A glutamate on one helix of the target, a putative zinc-finger domain-containing protein from Actinomycetes, lies in the middle of a site that mixes acidic, basic and nonpolar side chains. The binder is a 126-residue nanobody. All structures and binding outcomes here come from computation, not measurement.

Target sequence: MISCSEAVDRLWAYLDASIGGAERQAVEEHLALCLRCCGELEFAVELRRFLAASGREEIPPDVLARLRTALEGLGP

Starting nanobody: QVQLQESGGGLVQAGGSLRLSCAASGRSSIIYRAGWYRQAPGKEREFVATIFIGGRTNYADSVKGRFTISRDNAKNTVYLQMNSLKPEDTAVYYCAAELILEGGYEPNPNGEFDYWGQGTQVTVSS

Predicted structure:
């Protein structure tokens, strides 16, 4: 079973389908059992939804910084 | 093709309870967000409840306090616990979902659901 940190690091690639096979399956197995990482995935998806609704505008730098801190703040 | 399947409908007396289930068929189809909608004869389909993969919920005012939406991510299944049922709850109940598939996921910007079940009948007798 991969760790919470390993799962969080791969969530964006998971949504982009840029990981596959065993690596993708490991993320999905983690999400089935870890509500915290499901919450991190929800945050990422809702950010994508917001950006899609706003067209092709860039993420404000302060919002991006808060997102990186929240995602990277999940320790080992 | 991926399909949603509802179960748990039936006939129940007013004041009774039912639990509906919704499961996605097919491999690699993770329910990201799901909802329950209902449609009584001659009426438009109406929102009942939604739940996100992270557990966040939202309810229609007409069911708050009586219905509880929940999910089991290990089983990739969503539930609707319906308590204190009233005759006006009689309807066909539909499950709807946003799914993460093997090809990735980009959410609909307007929040529309991509997948719908065939519906399950709930009948509440007085």
């Amino acid at each position: 079973m991969i760790s919470c940190s390993e799962a969080v690091d791969r969530l964006w690639a998971y949504l982009d389908a840029s990981i596959g096979g065993a690596e993708r399956q490991a993320v999905e197995e983690h999400l089935a059992l870890c509500l915290r990482c499901c919450g991190e995935l929800e945050f990422a998806v809702e950010l994508r939804r917001f950006l899609a609704a706003s067209g092709r505008e860039e993420i404000p730098p302060d919002v991006l910084a808060r997102l990186r801190t929240a995602l990277e703040g999940l320790g080992p | 093709q991926v399909q949603l399947q509802e179960s748990g409908g039936g006939l129940v007396q007013a004041g009774g309870s039912l639990r509906l289930s919704c499961a996605a068929s097919g491999r690699s189809s993770i329910i990201y967000r799901a909802g329950w909608y209902r449609q009584a004869p001659g009426k438009e389909r109406e929102f009942v409840a939604t739940i996100f993969i992270g557990g966040r919920t939202n309810y229609a005012d007409s069911v708050k306090g009586r219905f509880t939406i929940s999910r089991d991510n290990a089983k990739n299944t969503v539930y609707l616990q319906m308590n204190s049922l009233k005759p006006e709850d009689t309807a066909v109940y539909y499950c709807a979902a946003e799914l993460i598939l093997e090809g990735g996921y980009e959410p609909n910007p307007n929040g529309e659901f991509d997948y719908w079940g065939q519906g399950t009948q709930v009948t509440v007798s007085s």

Numbering is sequential along each chain and follows no antibody scheme. Initially that glutamate, target Glu42, meets Tyr32 of the binder's CDR1 loop and Phe52, Ile53, Gly54 and Arg56 of CDR2, while CDR3 reaches from target Tyr14 across to Ala53. Each round is made from, and compared with, the best design so far, called the template.

Round 1 introduces G54E, and predicted affinity for the target worsens sharply. In the template, the backbone of binder Gly54 hydrogen-bonds to target Glu42. The variant cannot be placed reliably, so its contacts are unknown, but a glutamate here probably brings both crowding and charge repulsion.

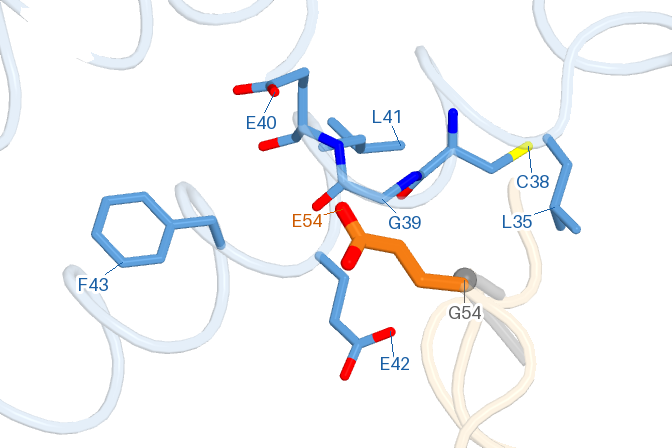
G54E laid onto the template's pose, with the old residue in gray, the new side chain in orange and target residues, including Cys38, Gly39 and Glu42, in blue. The close-ups each come from a single predicted structure, whose polar contacts are dashed; a bond that most other predictions lack is treated as absent in the text.

Under E102S, in round 2, the modelled affinity hardly moves. Binder Glu102, in CDR3, only grazes target Ala17 and Arg24, and serine does the same. The acid forms no salt bridge with the arginine, so removing it apparently costs little. The template is unchanged.

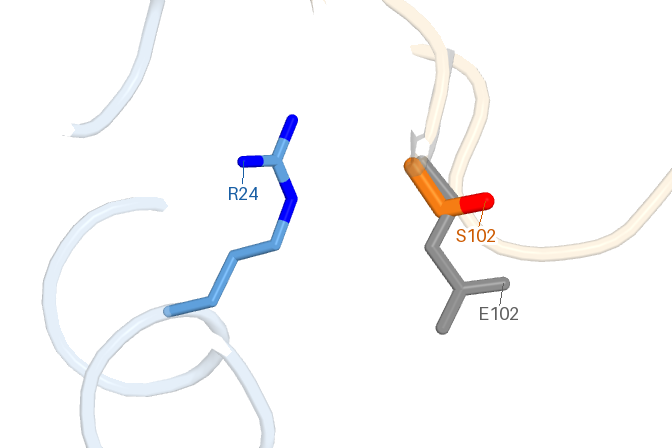
E102S beside target Arg24.

In round 3, G103Y is predicted to be roughly affinity-neutral. Binder Gly103 lies at the fringe of the interface near target Ala17, and the much larger tyrosine merely brushes Asp16 and Ala17. The ring seems to find room but no pocket to fill, and it is not retained.

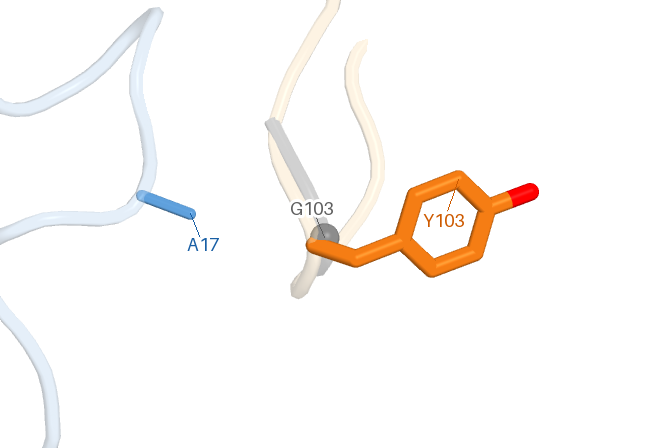
G103Y beside target Ala17.

The G54Y+P107E variant of round 4 is dropped, with far weaker predicted binding. Binder Tyr54 keeps the backbone hydrogen bond to target Glu42 and lies against Leu35, Cys38, Gly39 and Glu42. In CDR3, Glu107 gives up proline's contact with target Val45 and forms a salt bridge with Arg48, which binder Glu106 loses. Binder Tyr32 also loses its bond to the Glu42 backbone. The new contacts may come at the expense of better ones, though neither substitution can be blamed alone.

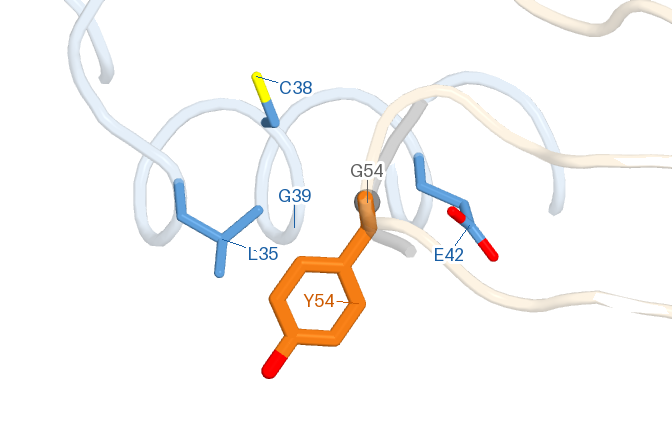
G54Y among target Leu35, Cys38, Gly39 and Glu42.

Computed binding with E98Y+G103K, in round 5, worsens greatly, and no dependable pose emerges. Tyrosine cannot reproduce the salt bridge from binder Glu98, in CDR3, to target Arg49, while Lys103 adds positive charge at the fringe. Since position 103 tolerates tyrosine, the lost bridge is the likelier cause, but the two are not separated.

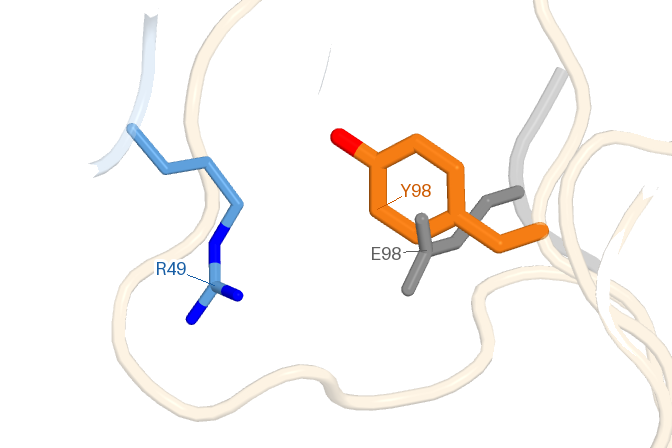
E98Y beside target Arg49.

Round 6 introduces S28K, and predicted affinity improves. Binder Ser28, in CDR1, scarcely reaches target Glu28, whereas the longer, positively charged lysine forms a salt bridge with it. That pairing plausibly outweighs the loss of a backbone hydrogen bond from binder Tyr105 to target Arg48. The S28K design becomes the template.

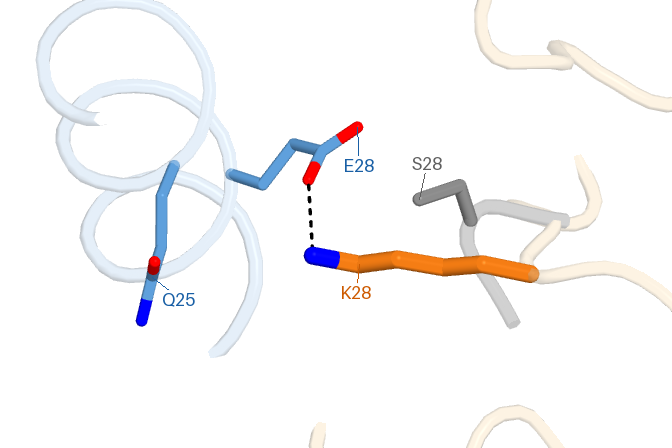
S28K with target Gln25 and Glu28.

Under I53V+E102W, in round 7, the expected affinity falls steeply. Binder Ile53 rests against target Cys38 and Glu42, and the shorter valine touches Cys38 and Leu41 instead. Binder Trp102 settles against target Arg24, and binder Ile100 gains nonpolar contacts. However, the new Lys28 salt bridge disappears, as do the binder's Gly54 bond to target Glu42 and its Phe52 contact with Glu46. Added packing seems not to repay these losses, whichever substitution causes them.

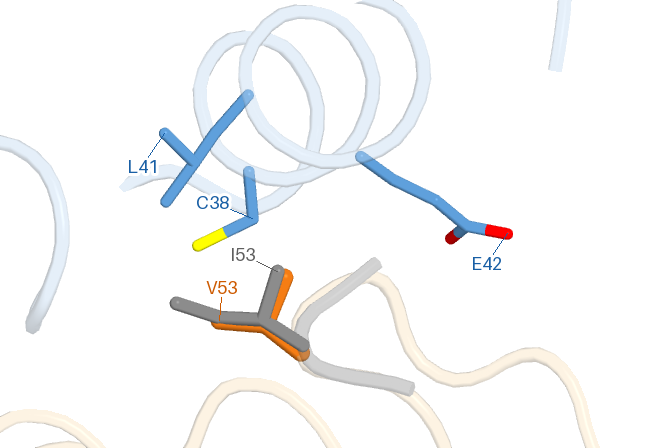
I53V with target Cys38, Leu41 and Glu42.

In round 8, Y32D+R33E is predicted to be strongly affinity-reducing. Binder Arg33 sits near the like charge of target Arg49, so an acid there might seem suitable. Binder Tyr32, however, lies against target Glu42 and Val45 and hydrogen-bonds to Glu46 and the Glu42 backbone. Aspartate removes the ring and would put negative charge beside both acids. The variant has no reliable pose, and any benefit of R33E alone remains unknown.

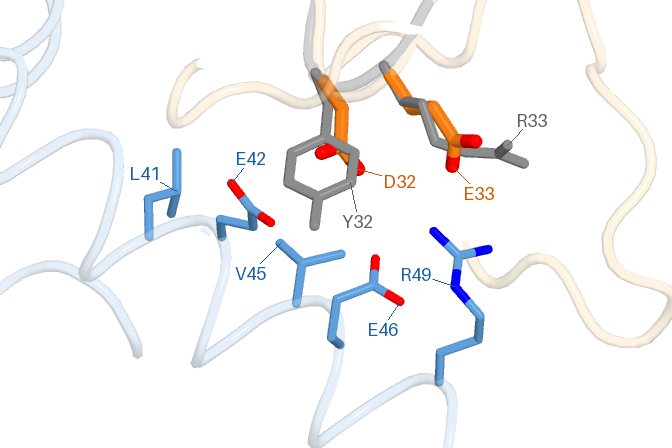
Y32D+R33E laid onto the template's pose, near target Glu42, Val45, Glu46 and Arg49.

Modelled binding with Y105D, in round 9, becomes far weaker. Binder Tyr105, in CDR3, makes a main-chain hydrogen bond with target Leu15 and covers Leu15 and Val45. The variant's placement is uncertain, but a short, charged side chain is presumably a poor match for this nonpolar patch, particularly with target Asp16 nearby.

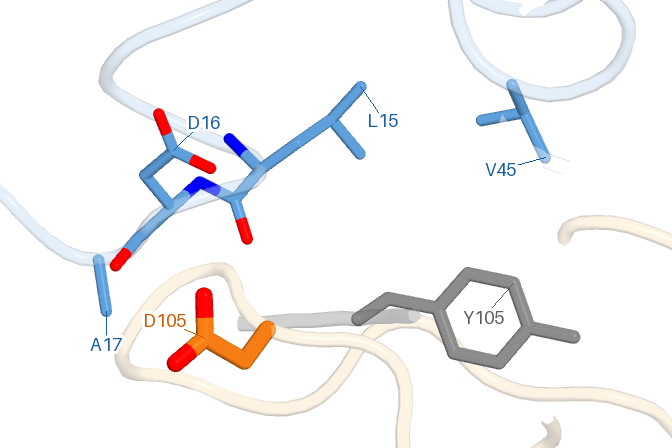
Y105D laid onto the template's pose, near target Leu15, Asp16, Ala17 and Val45.

Round 10 introduces Y32V, and predicted affinity worsens. Binder Val32 still touches target Val45 but loses tyrosine's packing against Glu42 and its hydrogen bonds to Glu46 and the Glu42 backbone. Farther away, the salt bridge from binder Glu106 to target Arg48 also goes. A small nonpolar side chain appears to do only part of the tyrosine's job.

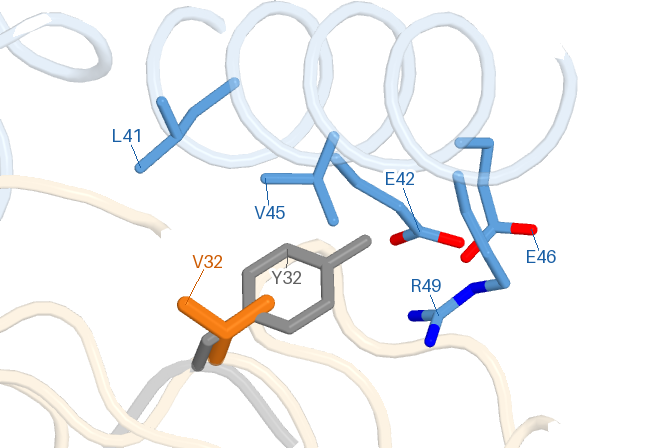
Y32V with target Glu42, Val45 and Glu46.

Under P107W, in round 11, the computed affinity moves downward. Binder Pro107 nestles among target Val45, Arg48 and Arg49, whereas tryptophan lies against Arg49 and Ala52. Despite new contacts elsewhere, its loop neighbours suffer: Glu106 loses its bridge to target Arg48, and Pro109 leaves target Ala52 and Ala53. The compact, rigid proline may hold this stretch of CDR3 against the helix.

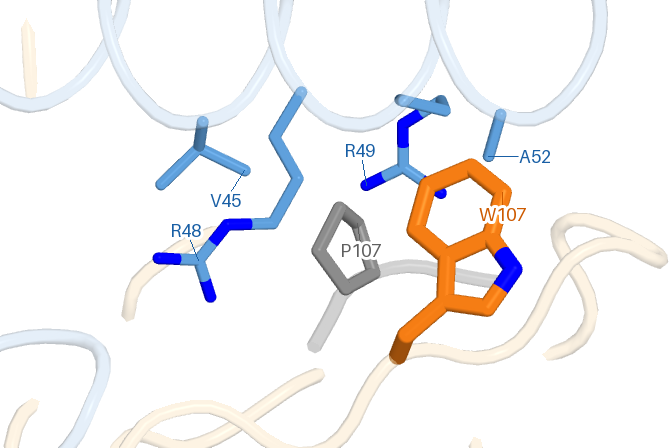
P107W with target Val45, Arg48, Arg49 and Ala52.

In round 12, I100Y is computed to be strongly affinity-reducing. Binder Ile100, in CDR3, leans on target Tyr14. Tyrosine preserves that contact and adds a hydrogen bond to the Tyr14 backbone. The contacts do not explain the decline, and they show that an extra hydrogen bond need not mean a better design.

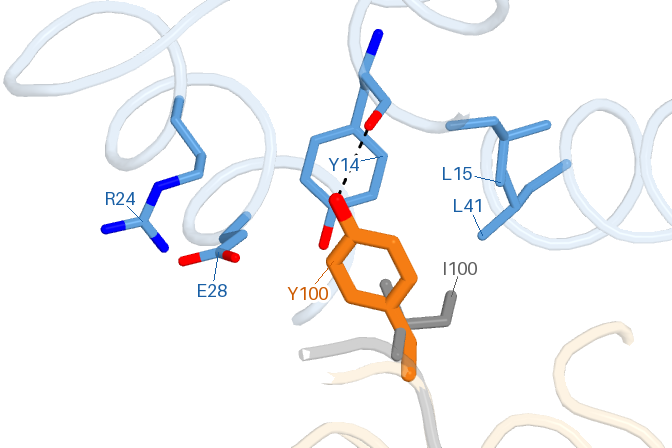
I100Y with target Tyr14, Leu15, Arg24, Glu28 and Leu41.

The Y32H variant of round 13 is set aside, as it is predicted to bind less well. Binder His32 retains the packing against target Glu42 and Val45 and the hydrogen bond to Glu46, but not the bond to the Glu42 backbone. Binder Glu98 also comes near the like charge of target Glu46, and framework Asn73 leaves target Ala32. As with valine, the result suggests that tyrosine's full reach matters.

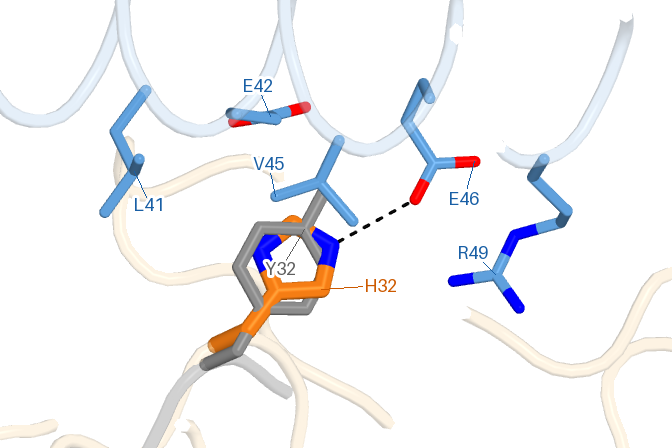
Y32H with target Glu42, Val45 and Glu46.

Predicted binding with I53Y+I100M, in round 14, worsens greatly. Binder Tyr53 keeps target Cys38, adds Leu31 and Leu41, and gives up Glu42. Binder Met100 exchanges target Tyr14 for Leu41, and the framework contact with target Ala32 is lost. Both new side chains converge on Leu41 and may fit less well than the isoleucines, although their separate effects are unknown.

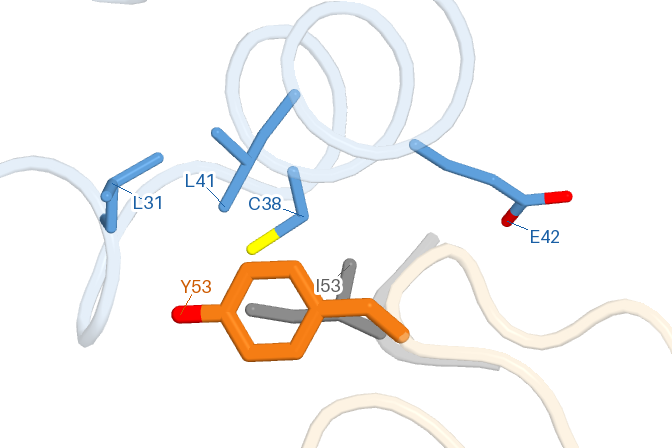
I53Y with target Leu31, Cys38, Leu41 and Glu42.

Round 15 introduces G54W, and modelled affinity drops sharply. No trustworthy pose is found for the variant. Glutamate, tyrosine (alongside P107E) and tryptophan at binder position 54 all accompany large losses, which suggests that this part of CDR2 sits too close to the target helix for a large side chain, or needs glycine's backbone freedom.

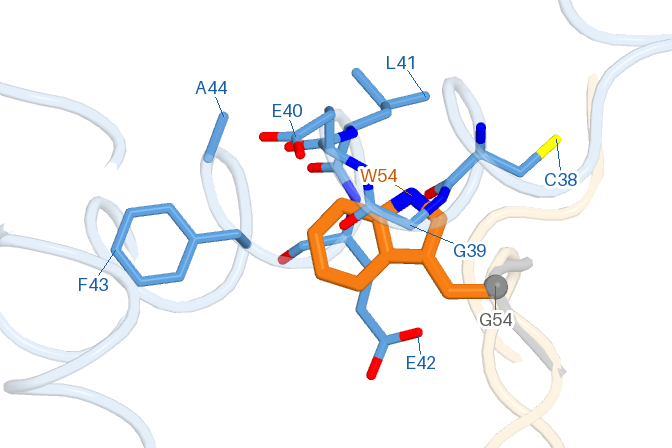
G54W laid onto the template's pose, against target Cys38 through Ala44.

Under G103E+Y105H, in round 16, the predicted affinity moves upward. Binder Glu103, like the glycine, only skims target Ala17. Binder His105 no longer packs against target Leu15, but keeps the main-chain bond to it and the contact with Val45, and restores the backbone bond to Arg48. Binder Ile53 meanwhile trades target Glu42 for Leu41. Unlike aspartate, histidine offers a largely neutral ring, which may suit this patch, but the gain belongs to the pair. Both substitutions are carried forward.

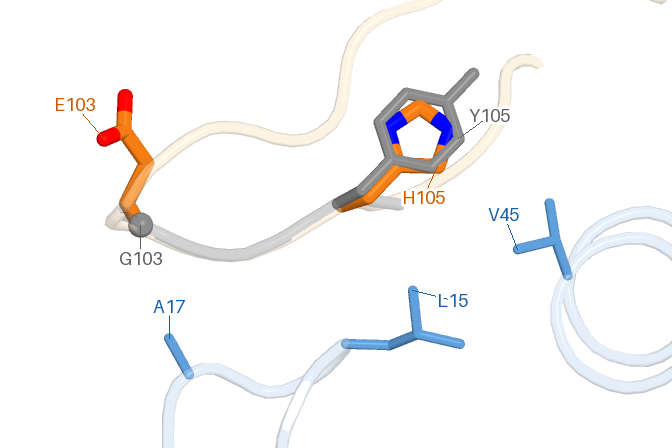
G103E+Y105H with target Leu15, Ala17 and Val45.

The best design overall is S28K+G103E+Y105H. It is predicted to bind far better than the starting nanobody, and its interface is modelled with confidence.

Final sequence: QVQLQESGGGLVQAGGSLRLSCAASGRKSIIYRAGWYRQAPGKEREFVATIFIGGRTNYADSVKGRFTISRDNAKNTVYLQMNSLKPEDTAVYYCAAELILEEGHEPNPNGEFDYWGQGTQVTVSS

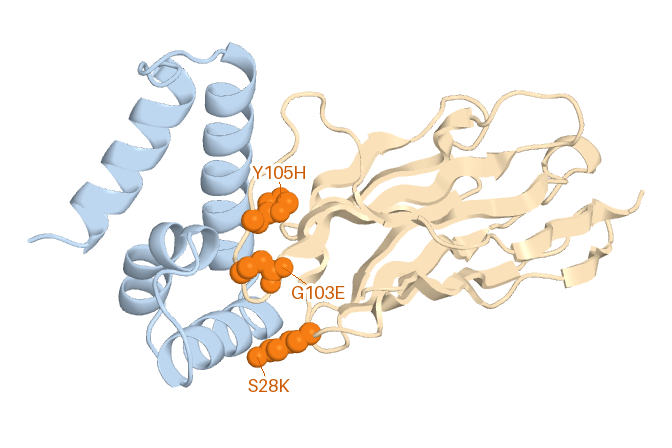
The final complex, with the target in pale blue, the binder in pale orange and the side chains of S28K+G103E+Y105H as orange spheres.

The predictions favor a binder that answers this target's charges locally: Lys28 and Arg56 opposite target Glu28 and Glu42, and Glu98 and Glu106 opposite target Arg49 and Arg48. At the centre they favor tyrosine at binder position 32, combining ring packing with hydrogen bonds to Glu46 and the Glu42 backbone. Nonpolar contact comes from binder Phe52, from Ile53 on target Cys38 and Leu41, from Ile100 on target Tyr14, and from Pro107 and Pro109 along the helix. Binder position 105 suits a ring over target Val45, with histidine, together with Glu103, faring best.

The changes to avoid, by the same predictions, are large side chains at binder position 54, shorter ones at 32, aspartate at 105, and bulky aromatics at 100 or 107. Peripheral positions 102 and 103 tolerate the single substitutions tried, and elsewhere new contacts seldom pay when established salt bridges are lost with them.